A binder for this target has to satisfy two kinds of surface at once. Much of the site is the exposed face of a group of strands, where greasy side chains lie among lysines and glutamates. An oily patch rewards close, water-excluding contact, but every charged neighbor wants a partner of opposite sign, and a side chain that suits one spot may sit badly a few ångströms away.

The target is the NADH:ubiquinone oxidoreductase 30kDa subunit domain-containing protein from Halarcobacter anaerophilus, possibly just one domain of it. The binder is a nanobody, a single antibody domain that makes most of its contacts through three loops, CDR1, CDR2 and CDR3. Every structure and outcome described here was computed by a model; none was measured in a laboratory.

Target sequence: MEKIEVNIDEVKNKIKEFYKPDLWHFVCLNANDIEGTCKLQWIFSKYEEKENFTVFECDVAFNATVPTITDIIPSAIMSEMEIVDLFGLKIQTIKKGLYLDETSQQTPLKEKNGN

Starting binder sequence: QVQLVESGGGLVQAGGTLKLSCAASGSTFNIFMMAWYRQAPGKQRELVASIIGNYYPDYADSVKGRFTISKDNAENTLYLRMNSLKPEDTAVYYCKAIDDVGHDFYDYWGQGTQVTVSS

A model of the two together, with the target as the first chain:
Amino acid sequence: MEKIEVNIDEVKNKIKEFYKPDLWHFVCLNANDIEGTCKLQWIFSKYEEKENFTVFECDVAFNATVPTITDIIPSAIMSEMEIVDLFGLKIQTIKKGLYLDETSQQTPLKEKNGN
Amino acid sequence: QVQLVESGGGLVQAGGTLKLSCAASGSTFNIFMMAWYRQAPGKQRELVASIIGNYYPDYADSVKGRFTISKDNAENTLYLRMNSLKPEDTAVYYCKAIDDVGHDFYDYWGQGTQVTVSS
């Protein structure tokens, strides 16, 4: 079991270099309030050794913007949405089409043309 | 220090139901994972079900659809509801917690509770 402490601005690149979809299962992005600081944990489990975890960890303020990893690992969207709902964190989204923006809380997802 | 106390084990006939509990107590800690493991005579201890963080439970294939893990986050108490029990579920069931402290993770184990399923 391994804990890898990272800076928020480097975590996406480190996950990209680490992640091999045939070897590692992405479990979730977990968020905890630790004495007013948000501890983020990207959790991976090895398919051949399910108790072999690798955890990328960083501490952020609750008003921080967190990079999305959905361009690397599409299933991460579920955990990313959950931490927004639970803690009010902001996730840096990938501009690629229709999605709901902050100013249209009562509006369904709308397409946004951008990169 | 963290202390784990299991309860709810016993003897049950095949097809029966049991509910295990694991109460975590002691120093304040940030739980990374809580899990149930089991060890049958002559076999290695195996993962049965786990909850990591506040999110998704995971299950061993042999218990999917029959067992349900749950956690009371306010009281740090882990549960395992075991339905449709089979003789092959006979084992000592252990509670595990992983505490997230500073730069490292610390494992804690309960003493175990015996589950015996008669045919």
């Amino acid at each position: 079991m391994e804990k890898i402490e990272v800076n928020i601005d480097e975590v996406k690149n480190k996950i990209k270099e680490f992640y091999k979809p045939d070897l590692w299962h992405f479990v979730c992005l977990n968020a905890n309030d630790i004495e007013g600081t948000c501890k983020l944990q990207w959790i991976f489990s090895k398919y051949e050794e399910k108790e072999n975890f690798t955890v990328f960890e960083c501490d952020v303020a609750f008003n921080a913007t967190v990079p999305t990893i959905t361009d690397i690992i599409p299933s991460a969207i579920m955990s990313e949405m959950e931490i927004v709902d639970l803690f009010g964190l902001k996730i840096q989204t990938i501009k690629k089409g229709l999605y709901l923006d902050e100013t249209s809380q009562q509006t369904p997802l709308k397409e946004k043309n951008g990169n | 220090q963290v202390q784990l106390v299991e309860s709810g084990g016993g003897l049950v006939q095949a097809g029966g139901t049991l509910k295990l509990s694991c109460a975590a107590s002691g120093s304040t800690f940030n739980i990374f994972m809580m899990a149930w493991y089991r060890q049958a005579p002559g076999k290695q201890r195996e993962l049965v079900a786990s909850i990591i963080g506040n999110y998704y439970p995971d299950y061993a294939d042999s218990v999917k659809g029959r067992f349900t893990i749950s956690k009371d986050n306010a009281e740090n108490t882990l549960y395992l509801r075991m339905n449709s029990l089979k003789p092959e579920d006979t084992a000592v069931y252990y509670c595990k917690a992983i505490d997230d402290v500073g730069h490292d993770f610390y494992d804690y184990w309960g003493q175990g509770t015996q589950v015996t399923v008669s045919s």

Residues are numbered sequentially along each chain. In the starting model, the binder's Phe32 (CDR1) and Phe105 (CDR3) covered a greasy area around the target's Met1 and Val55, while Ile52 (CDR2) rested against the target's Ile43 and Phe53. The binder's Asp100 (CDR3) formed salt bridges with the target's Lys3 and Lys39 and a hydrogen bond with its Gln41, despite lying near the like-charged Glu57. This design was the first reference.

## Trial 1: arginine for Tyr56, valine for Ile98

Binding verdict, arginine in place of Tyr56 and valine in place of Ile98 in the binder: predicted steady. The reference stayed as it was. Tyr56, in CDR2, had rested against the target's Cys28; Arg56 only grazed the neighboring Val27. In CDR3, Val98 kept Ile98's contact with the target's Met1. The backbone hydrogen bond from the binder's Asn54 to the target's Asn30 also disappeared. Valine is a slightly smaller greasy side chain than isoleucine, which probably explains why the Met1 contact survived.

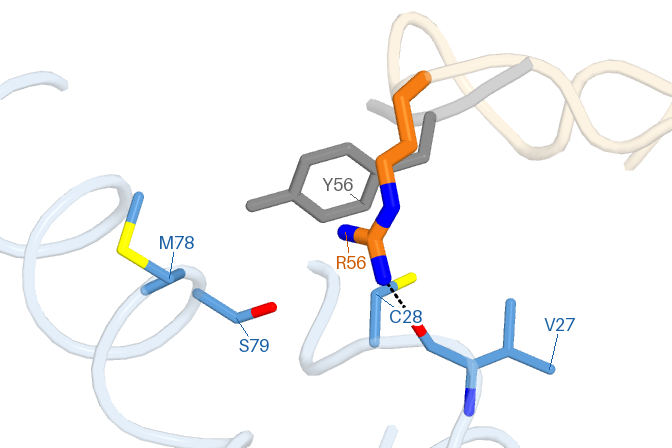
Close-up of arginine in place of Tyr56, with the old side chain gray, the new one orange, and the target's Val27, Cys28, Met78 and Ser79 blue. These views use one predicted model apiece and draw its polar contacts as dashes; the text counts only contacts that most of the models share.

## Trial 2: phenylalanine for Ile52, tyrosine for Phe105

Phenylalanine in place of Ile52 and tyrosine in place of Phe105 in the binder, when compared with the reference, produced looser predicted binding. The reference was kept. Ile52 had touched the target's Ile43 and Phe53, and Phe105 had covered its Met1, Lys3 and Val55. The model could not place the variant reliably, so its new contacts cannot be read. One possible reason is that tyrosine brought a polar hydroxyl to a mostly greasy spot, but the two substitutions were not separated.

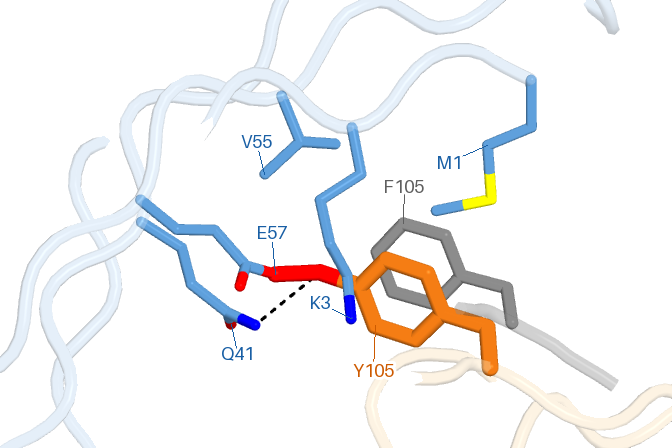
Close-up of tyrosine in place of Phe105, with the target's Met1, Lys3, Gln41, Val55 and Glu57.

## Trial 3: phenylalanine for Tyr55, histidine for Phe105

Logged: phenylalanine in place of Tyr55 and histidine in place of Phe105 in the binder. Predicted affinity for the target: worsened. The reference did not change. Tyr55, in CDR2, had leaned on the target's Glu82 and Leu86, which Phe55 only brushed. His105 still met the target's Met1 but no longer reached Lys3 or Val55, and the binder's Ile98 lost Met1 as well. A new hydrogen bond from the binder's Asn30 to the target's Asn32 did not make up the difference. Histidine is more polar than phenylalanine, which may have weakened the greasy contact.

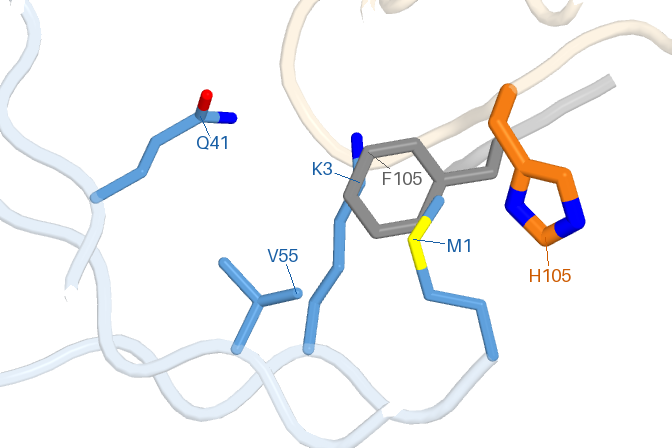
Close-up of histidine in place of Phe105, with the target's Met1, Lys3, Gln41 and Val55.

## Trial 4: arginine for Ile52, tryptophan for Phe105

Binding verdict, arginine in place of Ile52 and tryptophan in place of Phe105 in the binder: much worsened, by prediction. The reference held. No trustworthy placement emerged, so only the old contacts are known: Ile52 against the target's Ile43 and Phe53, and Phe105 against its Met1, Lys3 and Val55. A likely contributor is the charge that arginine brought to a greasy contact, though the larger tryptophan changed at the same time.

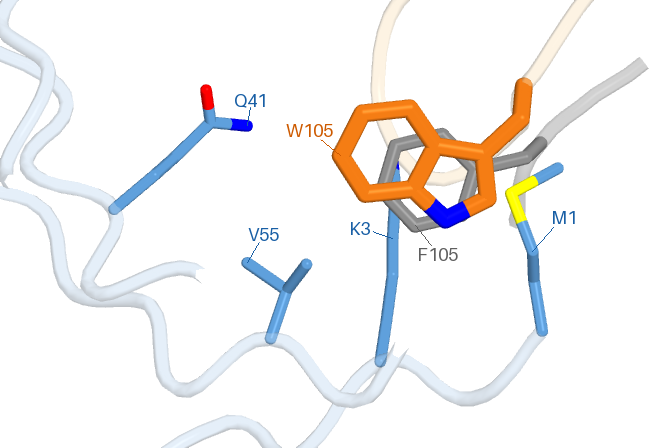
Close-up of tryptophan in place of Phe105, with the target's Met1, Lys3, Gln41 and Val55.

## Trial 5: valine for Ile52, serine for Tyr55

Valine in place of Ile52 and serine in place of Tyr55 in the binder, when compared with the reference, produced tighter predicted binding. This variant became the new reference. Val52 kept the target's Ile43 and Phe53 and added Val27. Ser55 gave up Glu82 and Leu86 but met the target's Cys28, replacing the contact that the binder's Tyr56 had made there. The binder's Asp58 gained a salt bridge with the target's Lys50, while His103 lost some contact with Glu5. Valine is still greasy, so it plausibly suits this pocket, but the pair was tested only together.

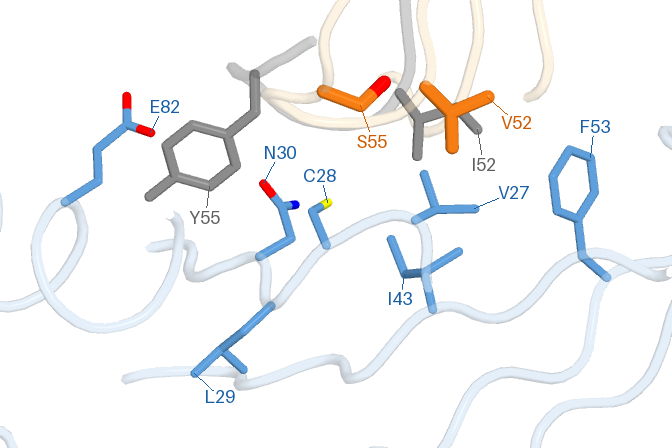
Close-up of valine in place of Ile52 and serine in place of Tyr55, with the target's Val27, Cys28, Leu29, Asn30, Ile43, Phe53 and Glu82.

## Trial 6: tryptophan for Val52, asparagine for Asp100

Logged: tryptophan in place of Val52 and asparagine in place of Asp100 in the binder. Predicted affinity for the target: much worsened. The reference stayed. Val52 had nestled among the target's Val27, Ile43 and Phe53, and Asp100 had bridged its Lys3 and Lys39. The variant had no dependable modelled placement. Asparagine has no charge and cannot form those salt bridges, which probably mattered, although tryptophan's bulk may have contributed too.

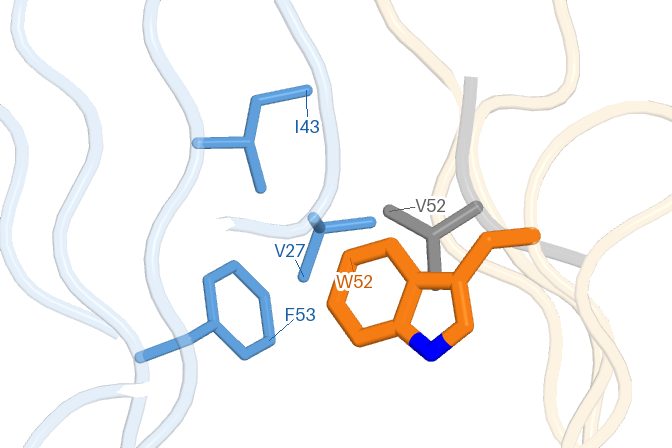
Close-up of tryptophan in place of Val52, with the target's Val27, Ile43 and Phe53.

## Trial 7: aspartate for Asn30, arginine for Gly53

Binding verdict, aspartate in place of Asn30 and arginine in place of Gly53 in the binder: much improved, by prediction. This variant became the reference. Asn30, in CDR1, had only skimmed the target's Asn32 and Ile34; Asp30 formed a hydrogen bond with Asn32 and a salt bridge with Lys39. In CDR2, Gly53 had scarcely met the target's Asn30, whereas Arg53 lay against it and formed a hydrogen bond with Gln41. Arg53 also sat near the like-charged Lys39. Aspartate's negative charge suits that lysine and may help offset the crowding of positive charge, but the trial does not divide the gain between the two.

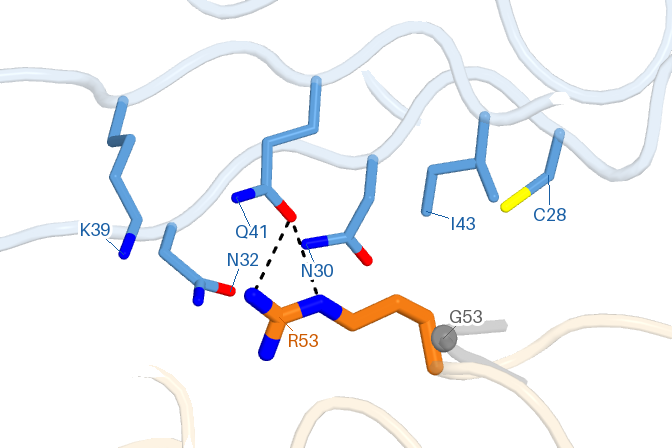
Close-up of arginine in place of Gly53, with the target's Cys28, Asn30, Asn32, Lys39, Gln41 and Ile43.

## Trial 8: leucine for Asp100, serine for Phe105

Leucine in place of Asp100 and serine in place of Phe105 in the binder, when compared with the reference, produced much looser predicted binding. The reference was unchanged. Asp100 had held the target's Lys3 and Lys39, and Phe105 had covered Met1, Lys3 and Val55. The model gave no reliable view of what replaced them. Leucine cannot pair with a lysine's charge, and serine offers little greasy surface, so either loss could have counted.

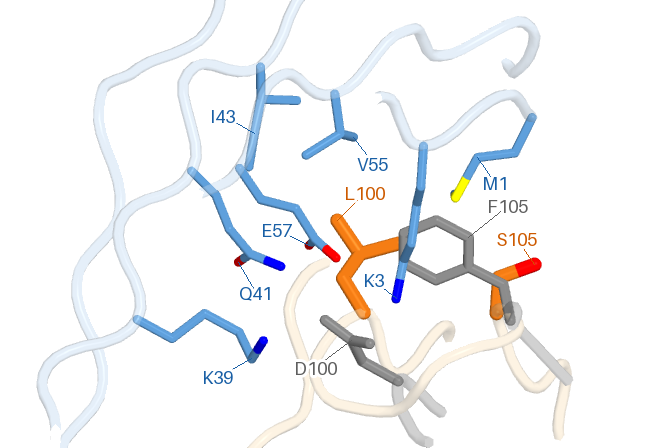
Close-up of leucine in place of Asp100 and serine in place of Phe105, with the target's Met1, Lys3, Lys39, Gln41, Ile43, Val55 and Glu57.

## Trial 9: leucine for Phe32, leucine for Asp100

Logged: leucine in place of both Phe32 and Asp100 in the binder. Predicted affinity for the target: much worsened. The reference remained. Phe32 had touched the target's Met1, Ile43, Phe53 and Val55; Leu32 kept only Ile43. Leu100 rested against the target's Asn30 in place of Asp100's charged contacts. The whole binder also sat differently, so these changes cannot be assigned to one side chain. Losing the negative charge beside two lysines is a plausible part of the cause.

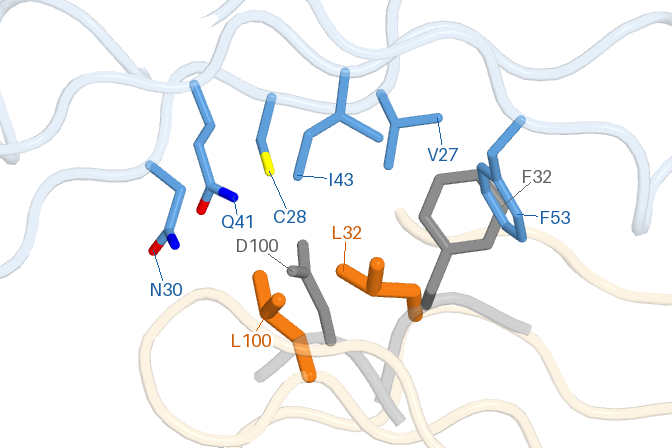
Close-up of leucine in place of Phe32 and Asp100, with the old binder laid onto the new pose and the target's Val27, Cys28, Asn30, Gln41, Ile43 and Phe53.

## Trial 10: threonine for Pro57, leucine for Asp100

Binding verdict, threonine in place of Pro57 and leucine in place of Asp100 in the binder: much worsened, by prediction. The reference carried on. Pro57, in CDR2, had no lasting contact with the target, while Asp100 had its salt bridges to Lys3 and Lys39. The variant's placement was too uncertain to interpret. Given those starting roles, the lost charge is the likelier cause, though threonine's effect was not tested alone.

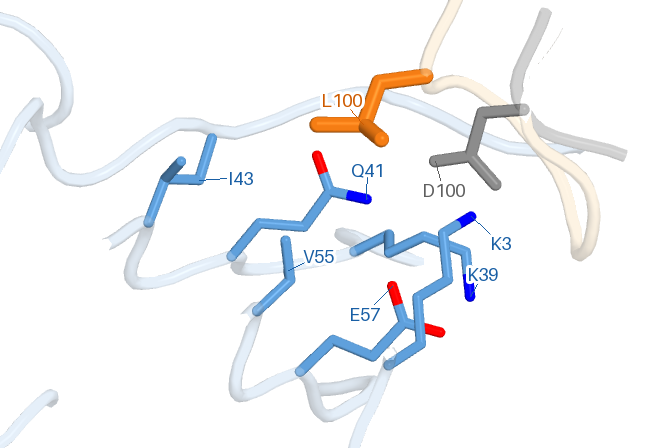
Close-up of leucine in place of Asp100, with the target's Lys3, Lys39, Gln41, Ile43, Val55 and Glu57.

## Trial 11: leucine for Asp100, arginine for His103

Leucine in place of Asp100 and arginine in place of His103 in the binder, when compared with the reference, produced much looser predicted binding. The reference stood. His103, in CDR3, had a hydrogen bond with the target's Glu5, and Asp100 had its usual lysine partners. Arginine's positive charge could in principle suit Glu5, but the model settled on no clear arrangement that would show it doing so. Leucine's missing charge again offers a plausible reason.

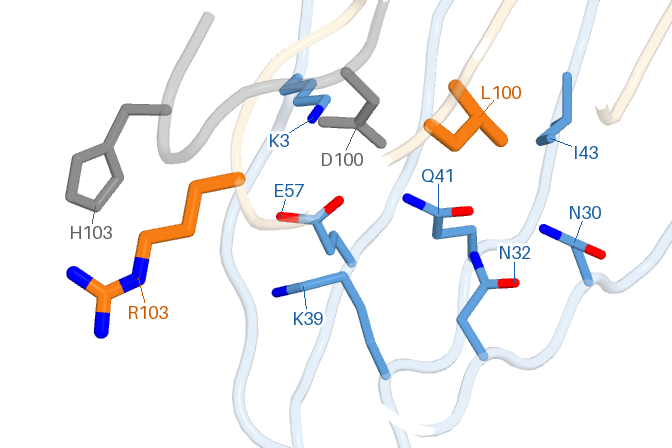
Close-up of leucine in place of Asp100 and arginine in place of His103, with the target's Lys3, Asn30, Asn32, Lys39, Gln41, Ile43 and Glu57.

## Trial 12: leucine for Phe32, valine for Ile98

Logged: leucine in place of Phe32 and valine in place of Ile98 in the binder. Predicted affinity for the target: worsened. The reference was retained. Leu32 still met the target's Met1, Ile43 and Val55 but lost Phe53, while Val98 kept Met1. Elsewhere, the binder's Leu47 gained contact with Lys50 and Glu51, and Tyr56 with Val27, as Ser55 let go of Cys28. Leucine lacks phenylalanine's flat aromatic ring, which may explain the lost contact with Phe53.

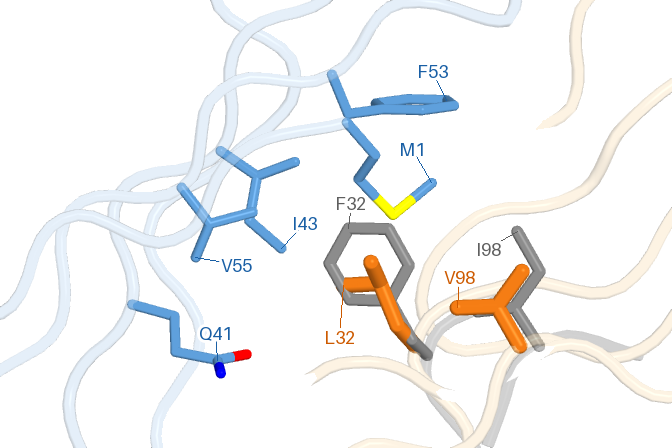
Close-up of leucine in place of Phe32 and valine in place of Ile98, with the target's Met1, Gln41, Ile43, Phe53 and Val55.

## Trial 13: isoleucine for Phe32, tyrosine for Ser55

Binding verdict, isoleucine in place of Phe32 and tyrosine in place of Ser55 in the binder: much worsened, by prediction. The reference kept its place. Phe32 had spanned the target's Met1, Ile43, Phe53 and Val55, and Ser55 had touched Cys28. With no firm placement for the variant, the contacts do not show which change mattered. Isoleucine is greasy but not aromatic, and tyrosine is far bulkier than serine; either could have disturbed the fit.

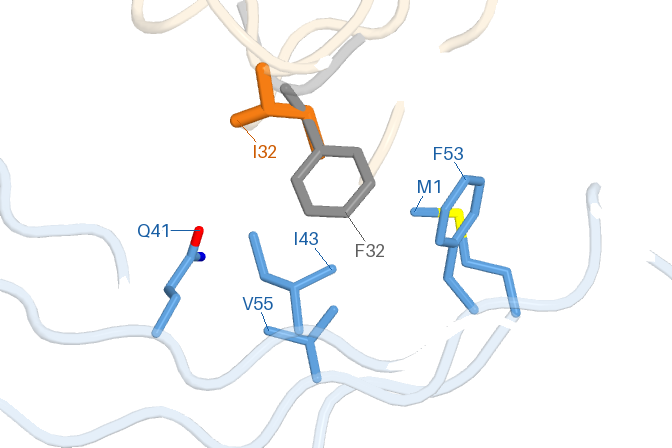
Close-up of isoleucine in place of Phe32, with the variant laid onto the earlier design's pose and the target's Met1, Gln41, Ile43, Phe53 and Val55.

## Trial 14: glycine for Asp100, serine for Phe105

Glycine in place of Asp100 and serine in place of Phe105 in the binder, when compared with the reference, produced much looser predicted binding. The reference was not replaced. Gly100 merely skimmed the target's Met1, and Ser105 had no lasting contact. The binder shifted, and its Asp30 lost both Asn32 and Lys39. Tyr56 picked up Val27, Cys28 and a hydrogen bond with Glu82, without rescuing the prediction. Glycine has no side chain to carry a charge, and serine is small and polar, so both original roles were probably left unfilled.

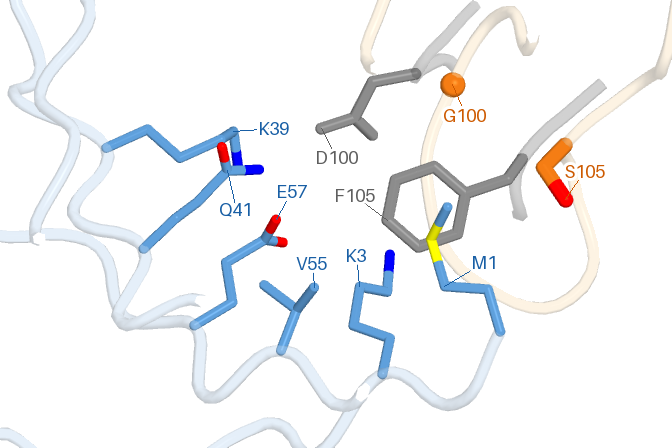
Close-up of glycine in place of Asp100 and serine in place of Phe105, with the target's Met1, Lys3, Lys39, Gln41, Val55 and Glu57.

## Trial 15: asparagine for Arg53, aspartate for Gly102

Logged: asparagine in place of Arg53 and aspartate in place of Gly102 in the binder. Predicted affinity for the target: much worsened. The reference persisted. Arg53 had lain against the target's Asn30 and bonded to Gln41, while Gly102, in CDR3, had made a backbone hydrogen bond to Lys3. The variant's position was not modelled with confidence, so its contacts do not explain the result. Asparagine is shorter than arginine and may not have filled the same role.

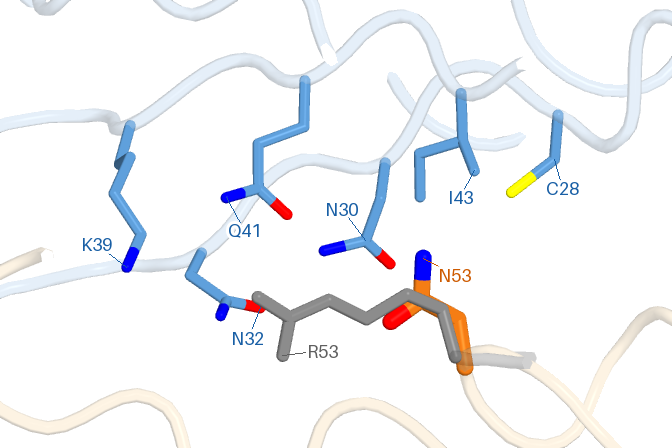
Close-up of asparagine in place of Arg53, with the variant laid onto the earlier design's pose and the target's Cys28, Asn30, Asn32, Lys39, Gln41 and Ile43.

## Trial 16: tyrosine for Phe32, threonine for Ser55

Binding verdict, tyrosine in place of Phe32 and threonine in place of Ser55 in the binder: much worsened, by prediction. The reference was left in place. The old contacts were Phe32's with the target's Met1, Ile43, Phe53 and Val55, and Ser55's with Cys28. The new ones could not be resolved. Tyrosine keeps the aromatic ring but adds a polar hydroxyl, which may be unwelcome in such greasy surroundings; threonine's share is unknown.

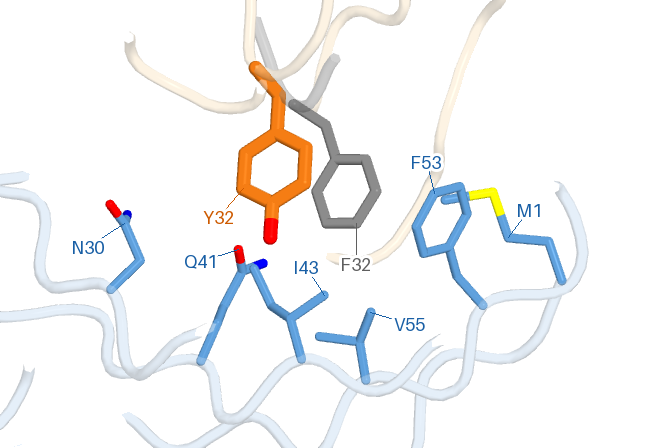
Close-up of tyrosine in place of Phe32, with the variant laid onto the earlier design's pose and the target's Met1, Asn30, Gln41, Ile43, Phe53 and Val55.

## Trial 17: asparagine for Arg53, valine for Asp58

Asparagine in place of Arg53 and valine in place of Asp58 in the binder, when compared with the reference, produced much looser predicted binding. The reference remained in force. Asn53 formed a hydrogen bond with the target's Asn30 but lost Gln41. Val58 touched Val27 and Lys50 without the salt bridge that Asp58, in CDR2, had made with Lys50. The binder shifted, and its Asp30 let go of Asn32 and Lys39. Valine has no charge to offer Lys50, a plausible part of the loss.

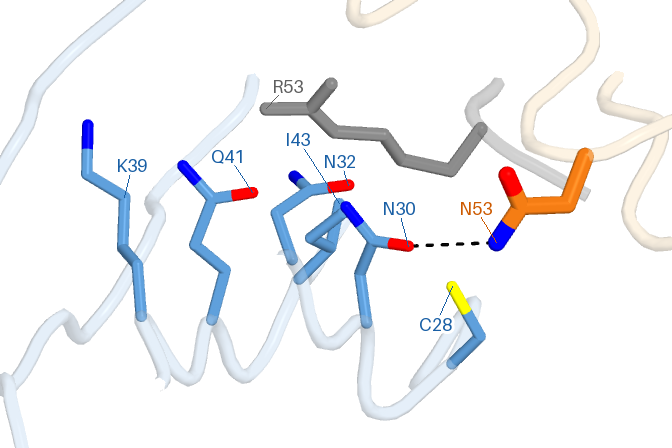
Close-up of asparagine in place of Arg53, with the target's Cys28, Asn30, Asn32, Lys39, Gln41 and Ile43.

## The overall best

The best design was the variant from trial 7, predicted to bind far better than the start. It carries aspartate at 30, valine at 52, arginine at 53 and serine at 55, and its interface was modelled with confidence.

Final binder sequence: QVQLVESGGGLVQAGGTLKLSCAASGSTFDIFMMAWYRQAPGKQRELVASIVRNSYPDYADSVKGRFTISKDNAENTLYLRMNSLKPEDTAVYYCKAIDDVGHDFYDYWGQGTQVTVSS

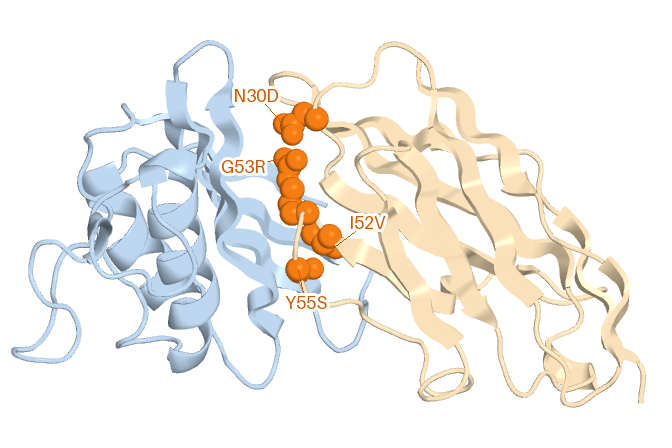
The whole final complex, with the target pale blue, the binder pale orange, and the side chains that differ from the start shown as orange spheres.

## What this target wants from a binder

The predictions favor negative charge facing the target's lysines. Asp100 is the clearest case: asparagine, leucine and glycine each came with a much worse prediction, whatever accompanied them, although none was tried alone. Asp30 toward Lys39 and Asp58 toward Lys50 appear to follow the same logic, with support from paired substitutions only.

The greasy patch favors an aromatic, nonpolar side chain at 32, where leucine, isoleucine and tyrosine all came with losses. Phenylalanine also looks best at 105, where tyrosine, histidine, tryptophan and serine did no better in any pairing. At 52, a compact greasy residue seems to fit: valine was part of an improvement, whereas phenylalanine, arginine and tryptophan accompanied losses. Position 98 looks more tolerant, since valine kept the contact with Met1.

Arginine at 53 is worth keeping alongside Asp30, and asparagine there accompanied large losses. Serine at 55 belongs to the best design, though its own contribution was never isolated. What to avoid, then, is removing the charge at 100, placing charge or large rings at 52, and putting polar groups where the binder's two phenylalanines cover the patch.